Mutating a nanobody against an MqsR family toxin

The target, a type II toxin-antitoxin system MqsR family toxin from a Hydrogenedentes bacterium: MEKRRAHYDLARAKHLIRQGAFRVTTVALSCARRDFAITDARRIAEIVLTLSSTQLHKSMTTIADPRVWQDVYHGNVYGIDAYIKIQIANETTVIISFKELEHD

The starting binder, a nanobody (VHH): QVQLVESGGGLVQVGGSLRLSCVVSGSISSDYILGWYRQAPGKRREMVADIGSSGYPIYAGSVKGRFTISRDNAKKTSYLQMNNVKPEDTGVYYCRLLAGRDYWGQGTQVTVSS

Computed backbone of the complex, before any changes:
């Protein structure tokens, strides 16, 4: 399922990051290295702190559990358009995707 | 309107030290990342160091242990302390700010002489 508005409050997601309550998935780390030469999970989380709510693209449910929502932002990182997907789970901001935006 | 003004560039002898500064003017409502990049003639612009809003720095391997990035959030200023400089450190040094988009300074020349 998809919707054109955030499921999670971006300000709350950022607050959790500032408190150290964040996690970057293995896939997001791999893609950040591949596409942006970023290998540090803290730097990835700090880039999320630079996002604006106006950069939201969509929210979508996961394939594995359609009750779980994830918010997709389109950012610009080092001059490259970026696909950044986050959720809040267990009082923790989880950065699910961090990769170059594909323009199709 | 966000502007970045670099200062502190110039000539420095091999093994010497130089401190670069970048002052941010204008209003930024989000957290931002401050960084320093450099470009030698005929080469691509490369990351030297950057520092997030929490004060956590990241360095390129070629400068780690010799350069130190810091920031003063009250002054909206980034500093790059360059110690034990080498000829390969010669280039134009650019201040960079990421706050939803990239902002760049005009650059300051650093020339390392033997």
């Amino acid at each position: 399922m998809e919707k054109r508005r955030a499921h999670y409050d971006l300000a709350r997601a950022k607050h959790l990051i500032r408190q150290g309550a964040f996690r970057v998935t293995t896939v997001a780390l791999s893609c950040a290295r591949r596409d942006f030469a970023i290998t540090d999970a803290r730097r990835i989380a700090e880039i999320v702190l630079t996002l604006s709510s106006t950069q939201l693209h969509k929210s979508m449910t996961t394939i594995a559990d359609p009750r779980v929502w994830q918010d997709v932002y389109h950012g610009n990182v080092y001059g490259i358009d970026a696909y950044i997907k986050i959720q809040i789970a267990n009082e923790t901001t989880v950065i699910i995707s961090f990769k170059e935006l594909e323009h199709d | 309107q966000v502007q970045l003004v670099e200062s502190g560039g110039g000539l420095v002898q091999v093994g010497g030290s130089l401190r670069l500064s970048c002052v941010v003017s204008g209003s930024i409502s989000s957290d931002y990342i401050l960084g320093w990049y450099r470009q030698a003639p005929g080469k691509r612009r490369e990351m030297v160091a950057d520092i997030g809003s929490s004060g956590y720095p990241i360095y390129a391997g070629s400068v780690k242990g010799r350069f130190t990035i810091s920031r003063d959030n009250a002054k909206k200023t980034s500093y790059l302390q360059m110690n034990n400089v080498k000829p390969e450190d010669t280039g134009v040094y650019y201040c960079r700010l990421l706050a939803g988009r990239d902002y760049w300074g005009q650059g300051t020349q650093v020339t390392v002489s033997s």

The site comprised target helix residues R18, R42, R43, E46, I47, L49, T50 and Q55, strand residues G75 to V77, and loop residues D40, Y78 and G79. From the binder's CDR1, D31 formed a salt bridge with target R18 and I33 lay against the helical face. In CDR2, D50 paired with target R43, while S54, Y56 and I58 met the stretch from D40 to E46. CDR3 reached target I47, Y78 and G79. Numbering runs sequentially along each chain, not by an antibody scheme.

All structures and outcomes here came from computer prediction, and none from experiment. Each design was built on and compared with the reference, the best design up to that point. Mutations always refer to the binder.

1. S30→R/D31→S/G100→Y/D102→E ranked far lower than the starting reference and could not be placed reliably on the target. Serine at 31 gave up the charge that had paired with target R18, and tyrosine added bulk where G100 had skirted target T50, Q55 and N76. Either could have contributed.

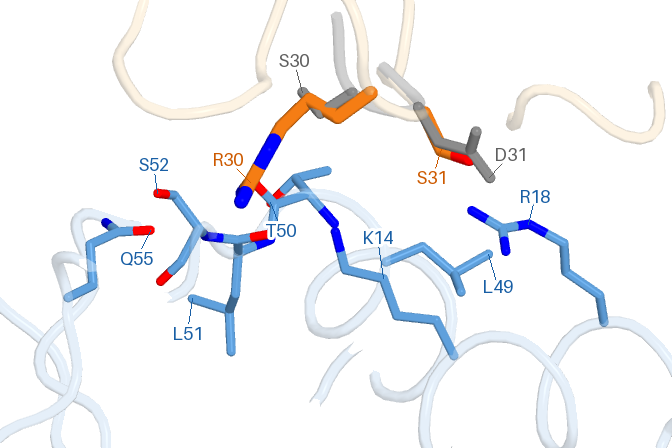
D31→S and S30→R laid onto the reference pose near target R18, L49 and T50, with old side chains gray, new ones orange and target residues blue. Only one of the repeated predictions is pictured each time, with dashes for its possible hydrogen bonds; the text counts only contacts that most of the models share.

2. I33→T/G52→Y was expected to hurt greatly, and its binding mode was uncertain. I33 had rested on target E46, I47 and T50, and threonine offered less nonpolar surface. G52 lay beside target R43 and E46, perhaps with little room for a ring.

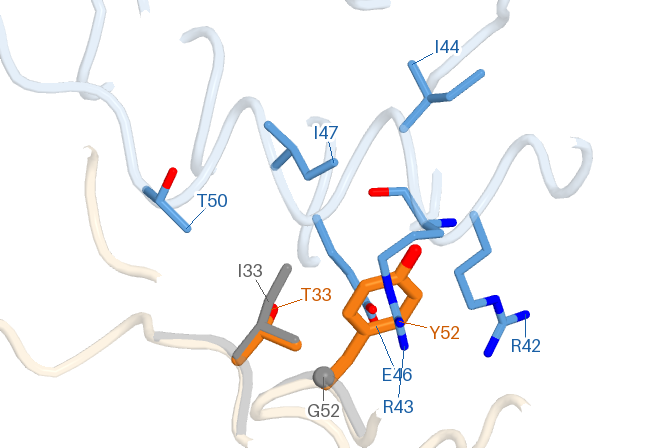
I33→T and G52→Y on the reference pose, beside target R43, E46, I47 and T50.

3. With S30→A/Y32→G/I33→T/A99→D, predicted affinity was far lower, and no dependable complex emerged. Binder residues 30, 32 and 99 had only grazed the target around T50. The recurrence of I33→T cast suspicion on it, although removing the Y32 ring might also have loosened CDR1.

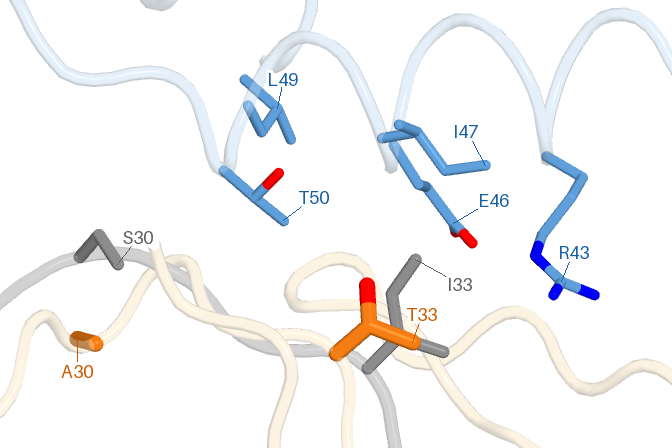
I33→T and S30→A with target E46, I47, L49 and T50.

4. S53→T/Y56→F ranked about level with the reference and was not kept. Phenylalanine lost the hydrogen bond to target D40 but still packed on D40 and R42, added packing on E46, and kept the backbone hydrogen bond with R43. T53 made no lasting contact. The ring at 56 thus seemed to matter more than its hydroxyl.

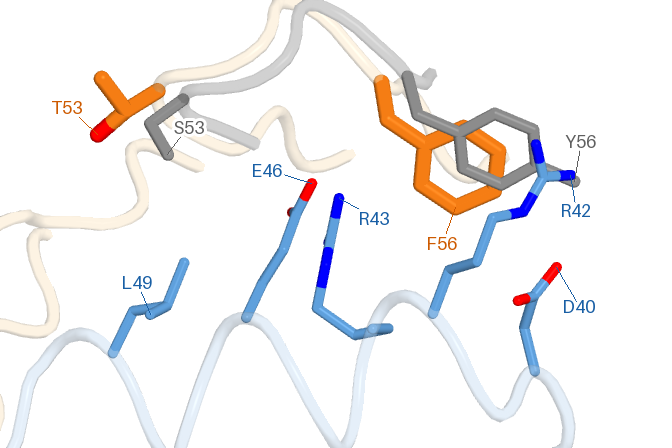
Y56→F and S53→T near target D40, R42, R43 and E46.

5. D102→T ranked higher and became the reference. In CDR3, aspartate had hydrogen bonded to the backbone of target G79. Threonine preserved that bond, added bonds to N76 and the Y78 backbone, and packed on Y78. Having both a hydroxyl and a methyl group probably suited this junction of strand and loop, where polar groups adjoin an aromatic ring.

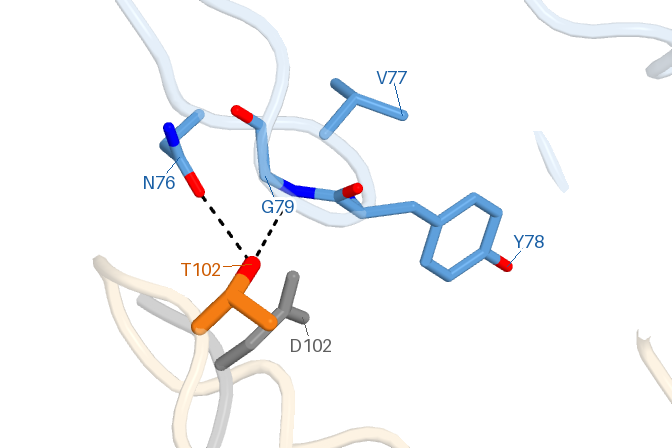
D102→T beside target N76, V77, Y78 and G79.

6. Predicted affinity was far lower for D50→Q, which left the docking in doubt. This CDR2 aspartate had formed a salt bridge with target R43 and a hydrogen bond with Y78. Glutamine is longer and neutral, so the lone mutation pointed to a need for the charge, the short reach, or both.

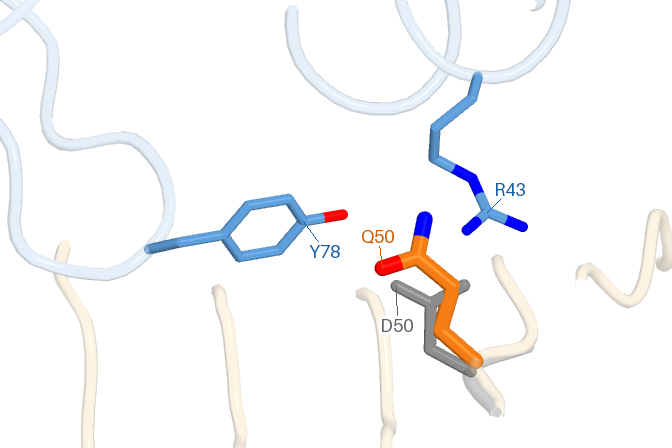
D50→Q on the reference pose, facing target R43 and Y78.

7. S30→R/S53→T/P57→A/A99→S was expected to help greatly, and all four mutations were carried forward. R30 packed against target R18, despite their like charges, where serine had made no stable contact, and binder Y56 gained packing on target E46. T53 stood clear, while A57 and S99 merely brushed target R43 and T50. Replacing proline may have let CDR2 settle, but these modest changes did not explain so large a gain.

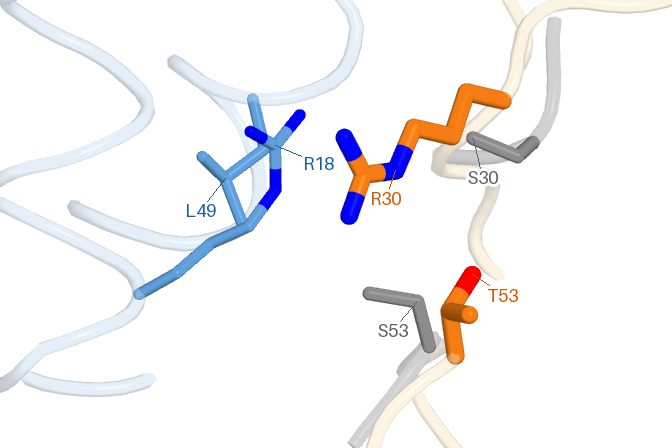
S30→R and S53→T with target R18 and L49.

8. R30→E/R96→M ranked higher again and became the reference. E30 only skimmed target R18, ending the close approach of positive charges, and methionine packed on target Y78 as arginine had. Binder S29 now met target T50 as I33 left it, and the G100 backbone gained hydrogen bonds to target T50 and N76. Shedding positive charge near an arginine-rich site may have helped, though neither mutation was tested alone.

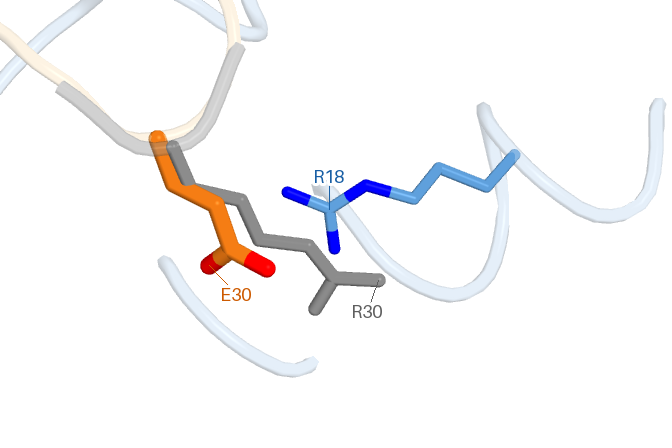
R30→E next to target R18.

9. For D31→W/D50→Q, predicted affinity was lower. Tryptophan packed on target R18 and L49, and glutamine hydrogen bonded to target R43 and Y78, but both salt bridges were gone. The bond from the binder's G100 backbone to target T50 was also lost. Unlike design 6, this glutamine variant stayed docked, yet neutral contacts apparently did not replace the charged pairs.

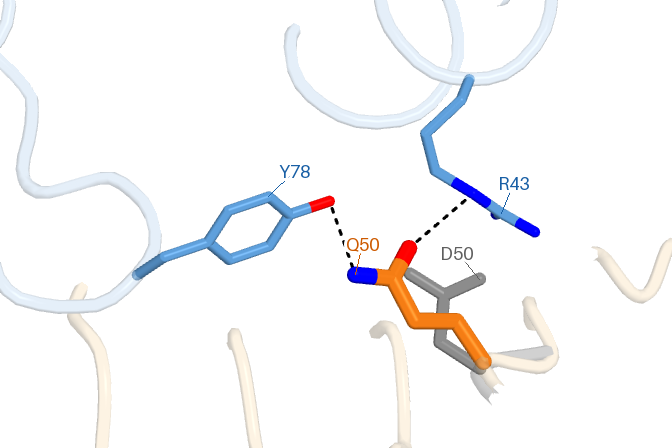
D50→Q with target R43 and Y78.

10. Y32→H/I51→V/A57→R/S99→R ranked far lower. H32 packed on target T50, V51 and R99 stayed peripheral, and R57 made no persistent contact. Elsewhere, binder D50 lost its backbone hydrogen bond with target R43, and S54 its bond to R42. The added arginines may have been unwelcome, but the local contacts said little about the size of the drop.

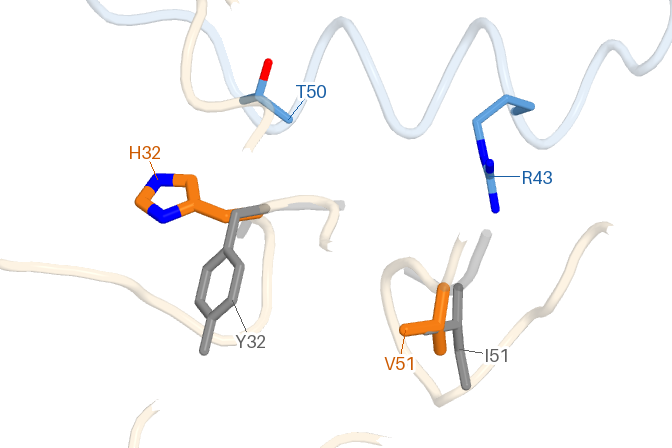
Y32→H and I51→V near target R43 and T50.

11. I33→Y/I51→D/S54→W/R101→S was expected to hurt badly and yielded no trustworthy pose. Large rings replaced I33, which had packed on target E46 and I47, and S54, which had hydrogen bonded to R42 and E46. Binder R101 had rested on target N76. Crowding was plausible, as was disruption from a charge at 51, a position that usually faces the nanobody core.

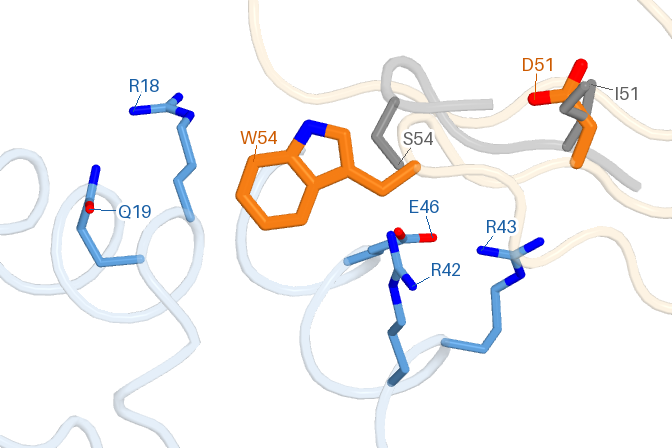
S54→W and I51→D on the reference pose, near target R42, R43 and E46.

12. Y32→L/Y56→D ranked far lower, with its placement unresolved. Y32 had hardly met the target, whereas Y56 had spread across target D40, R42 and E46. Aspartate removed that ring and would bring negative charge near D40 and E46. Given the tolerance of phenylalanine in design 4, this seemed the likelier cause.

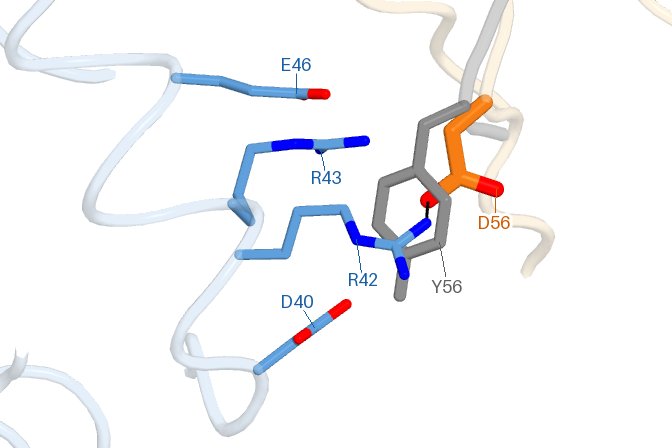
Y56→D with target D40, R42, R43 and E46.

13. Predicted affinity fell steeply with D31→F/Y56→H/A57→S/L98→D, and no clear binding mode remained. The mutations removed the acid paired with target R18, put a smaller, more polar ring at 56, and introduced charge where L98 had packed on target I47 and Y78. Their effects could not be separated.

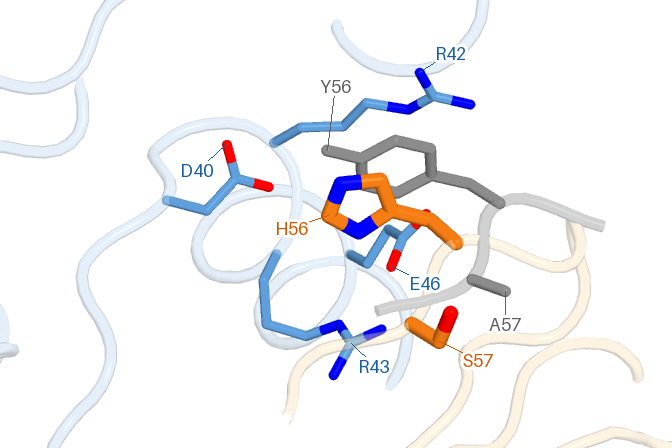
Y56→H and A57→S near target D40, R42, R43 and E46.

14. E30→Q/D31→T/L98→I/G100→D ranked far lower, although it remained docked. Q30 gained a hydrogen bond to the backbone of target T50, but T31 kept only the packing on L49, losing the R18 salt bridge. I98 still touched target Y78 but exchanged I47 for T50. D100 retained a backbone bond with target Q55 and lost those with T50 and N76, suggesting that glycine had allowed CDR3 a closer fit.

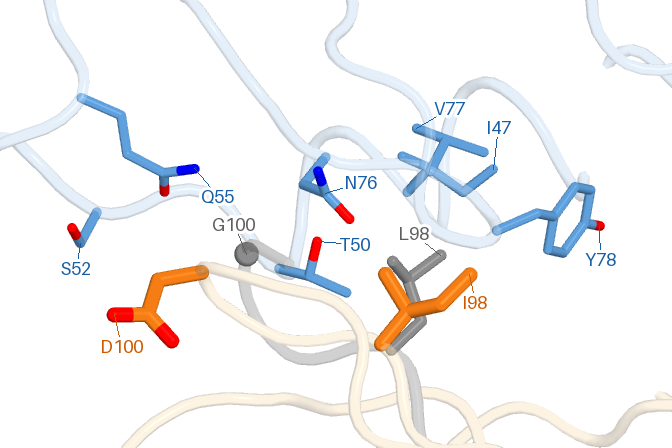
L98→I and G100→D among target I47, T50, Q55, N76 and Y78.

15. S54→P/R101→K was expected to hurt severely. Lysine packed on target N76 as arginine had. Proline, lacking a hydroxyl and a backbone NH, traded the hydrogen bonds with target R42 and E46 for packing on E46, and binder D50 lost its backbone bond with target R43. The damage therefore probably arose in CDR2.

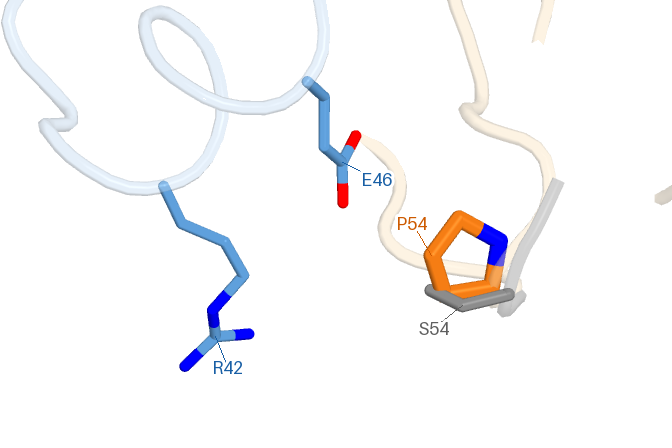
S54→P beside target R42 and E46.

16. I33→E/I58→K gave a far lower predicted affinity and no credible docking. Both mutations replaced nonpolar packing with charge. Glutamate at 33 would face target E46 and I47, while lysine at 58 would lie near target R43 as well as D40. Repulsion or the cost of burying charge could account for the result.

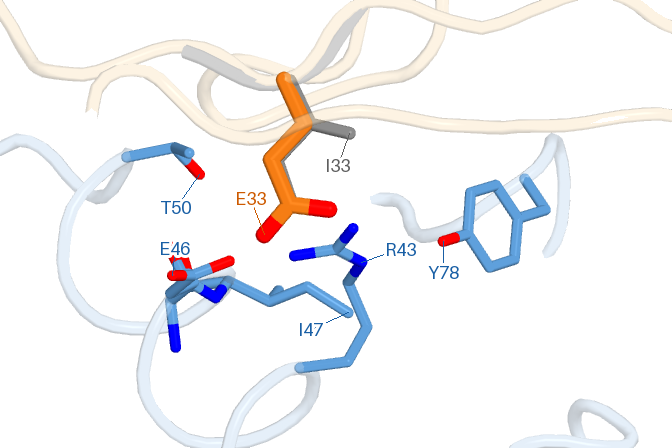
I33→E on the reference pose, near target E46, I47 and T50.

17. D50→E/Y56→P/L98→S/G100→R ranked far lower and found no settled position. Glutamate kept the charge facing target R43 but lengthened its reach. The other mutations removed the ring at 56, the nonpolar contact with target I47 and Y78, and the glycine beside target T50, too much at once to single out a cause.

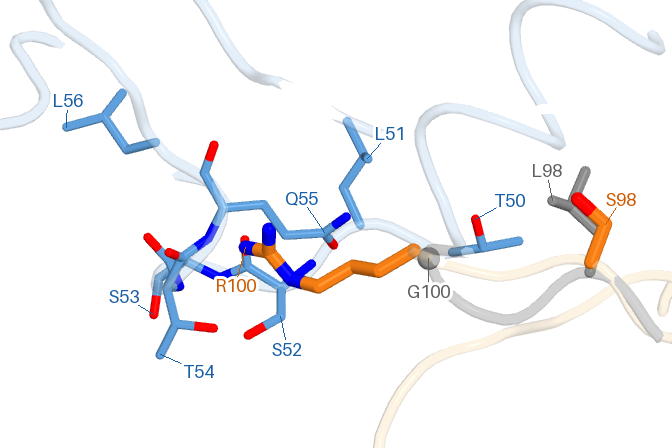
L98→S and G100→R on the reference pose, near target T50, S52 and Q55.

18. D31→E/D50→L/Y56→K/L98→E was expected to hurt heavily, and the modelled complex was unreliable. Leucine could not form a salt bridge with target R43, and charged side chains replaced the packing residues Y56 and L98. Whether E31 could have maintained the pairing with target R18 remained unknown.

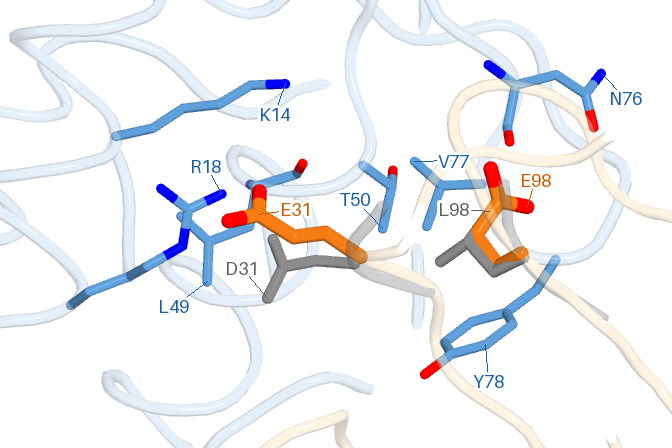
L98→E and D31→E on the reference pose, with target R18, L49, N76 and Y78.

19. With S99→M/T102→L, predicted affinity was far lower. M99, like serine, scarcely touched target T50. Leucine packed on target Y78 and G79 but lost threonine's hydrogen bonds to N76 and the neighbouring backbone, and CDR2 lost bonds to target R42 and R43. Together with design 5, this suggested that packing alone was insufficient at 102.

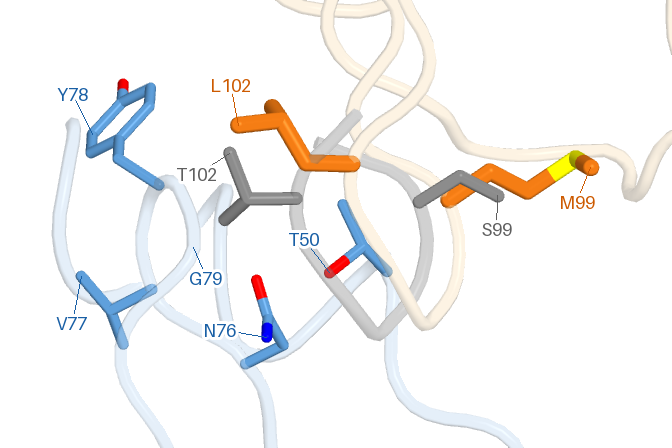
T102→L and S99→M with target T50, N76, Y78 and G79.

Design 8 was the best overall. It carried S30→E/S53→T/P57→A/R96→M/A99→S/D102→T, ranked far higher than the start, and had a confidently predicted interface.

Its sequence: QVQLVESGGGLVQVGGSLRLSCVVSGSISEDYILGWYRQAPGKRREMVADIGTSGYAIYAGSVKGRFTISRDNAKKTSYLQMNNVKPEDTGVYYCMLLSGRTYWGQGTQVTVSS

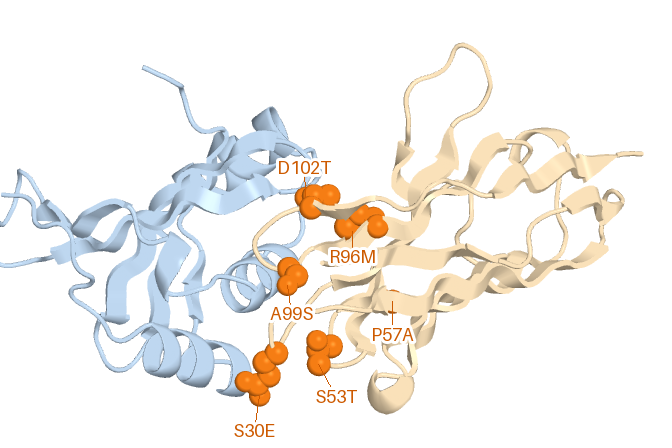
The final complex, with the target pale blue, the binder pale orange and side chains that differ from the start as orange spheres.

The predictions favored a binder that met the target's arginines with aspartates, D31 opposite R18 and D50 opposite R43. Between them, they favored nonpolar packing from binder I33 on target E46 and I47, and from L98 on target I47 and Y78. In CDR2, they favored a small hydrogen-bonding residue at 54, a tyrosine or phenylalanine ring at 56 across target D40, R42 and E46, and isoleucine at 58. In CDR3, they favored glycine at 100, whose backbone bonded to target T50, Q55 and N76, and threonine at 102 against target N76, Y78 and G79.

Designs ranked lower when they neutralized either aspartate, put charge at the packing positions 33, 56, 58 or 98, replaced G100, or removed the hydroxyl at 54 or 102. Only the benefit of D102→T and the cost of D50→Q were isolated by single mutations, so the other preferences remained inferences from combined changes.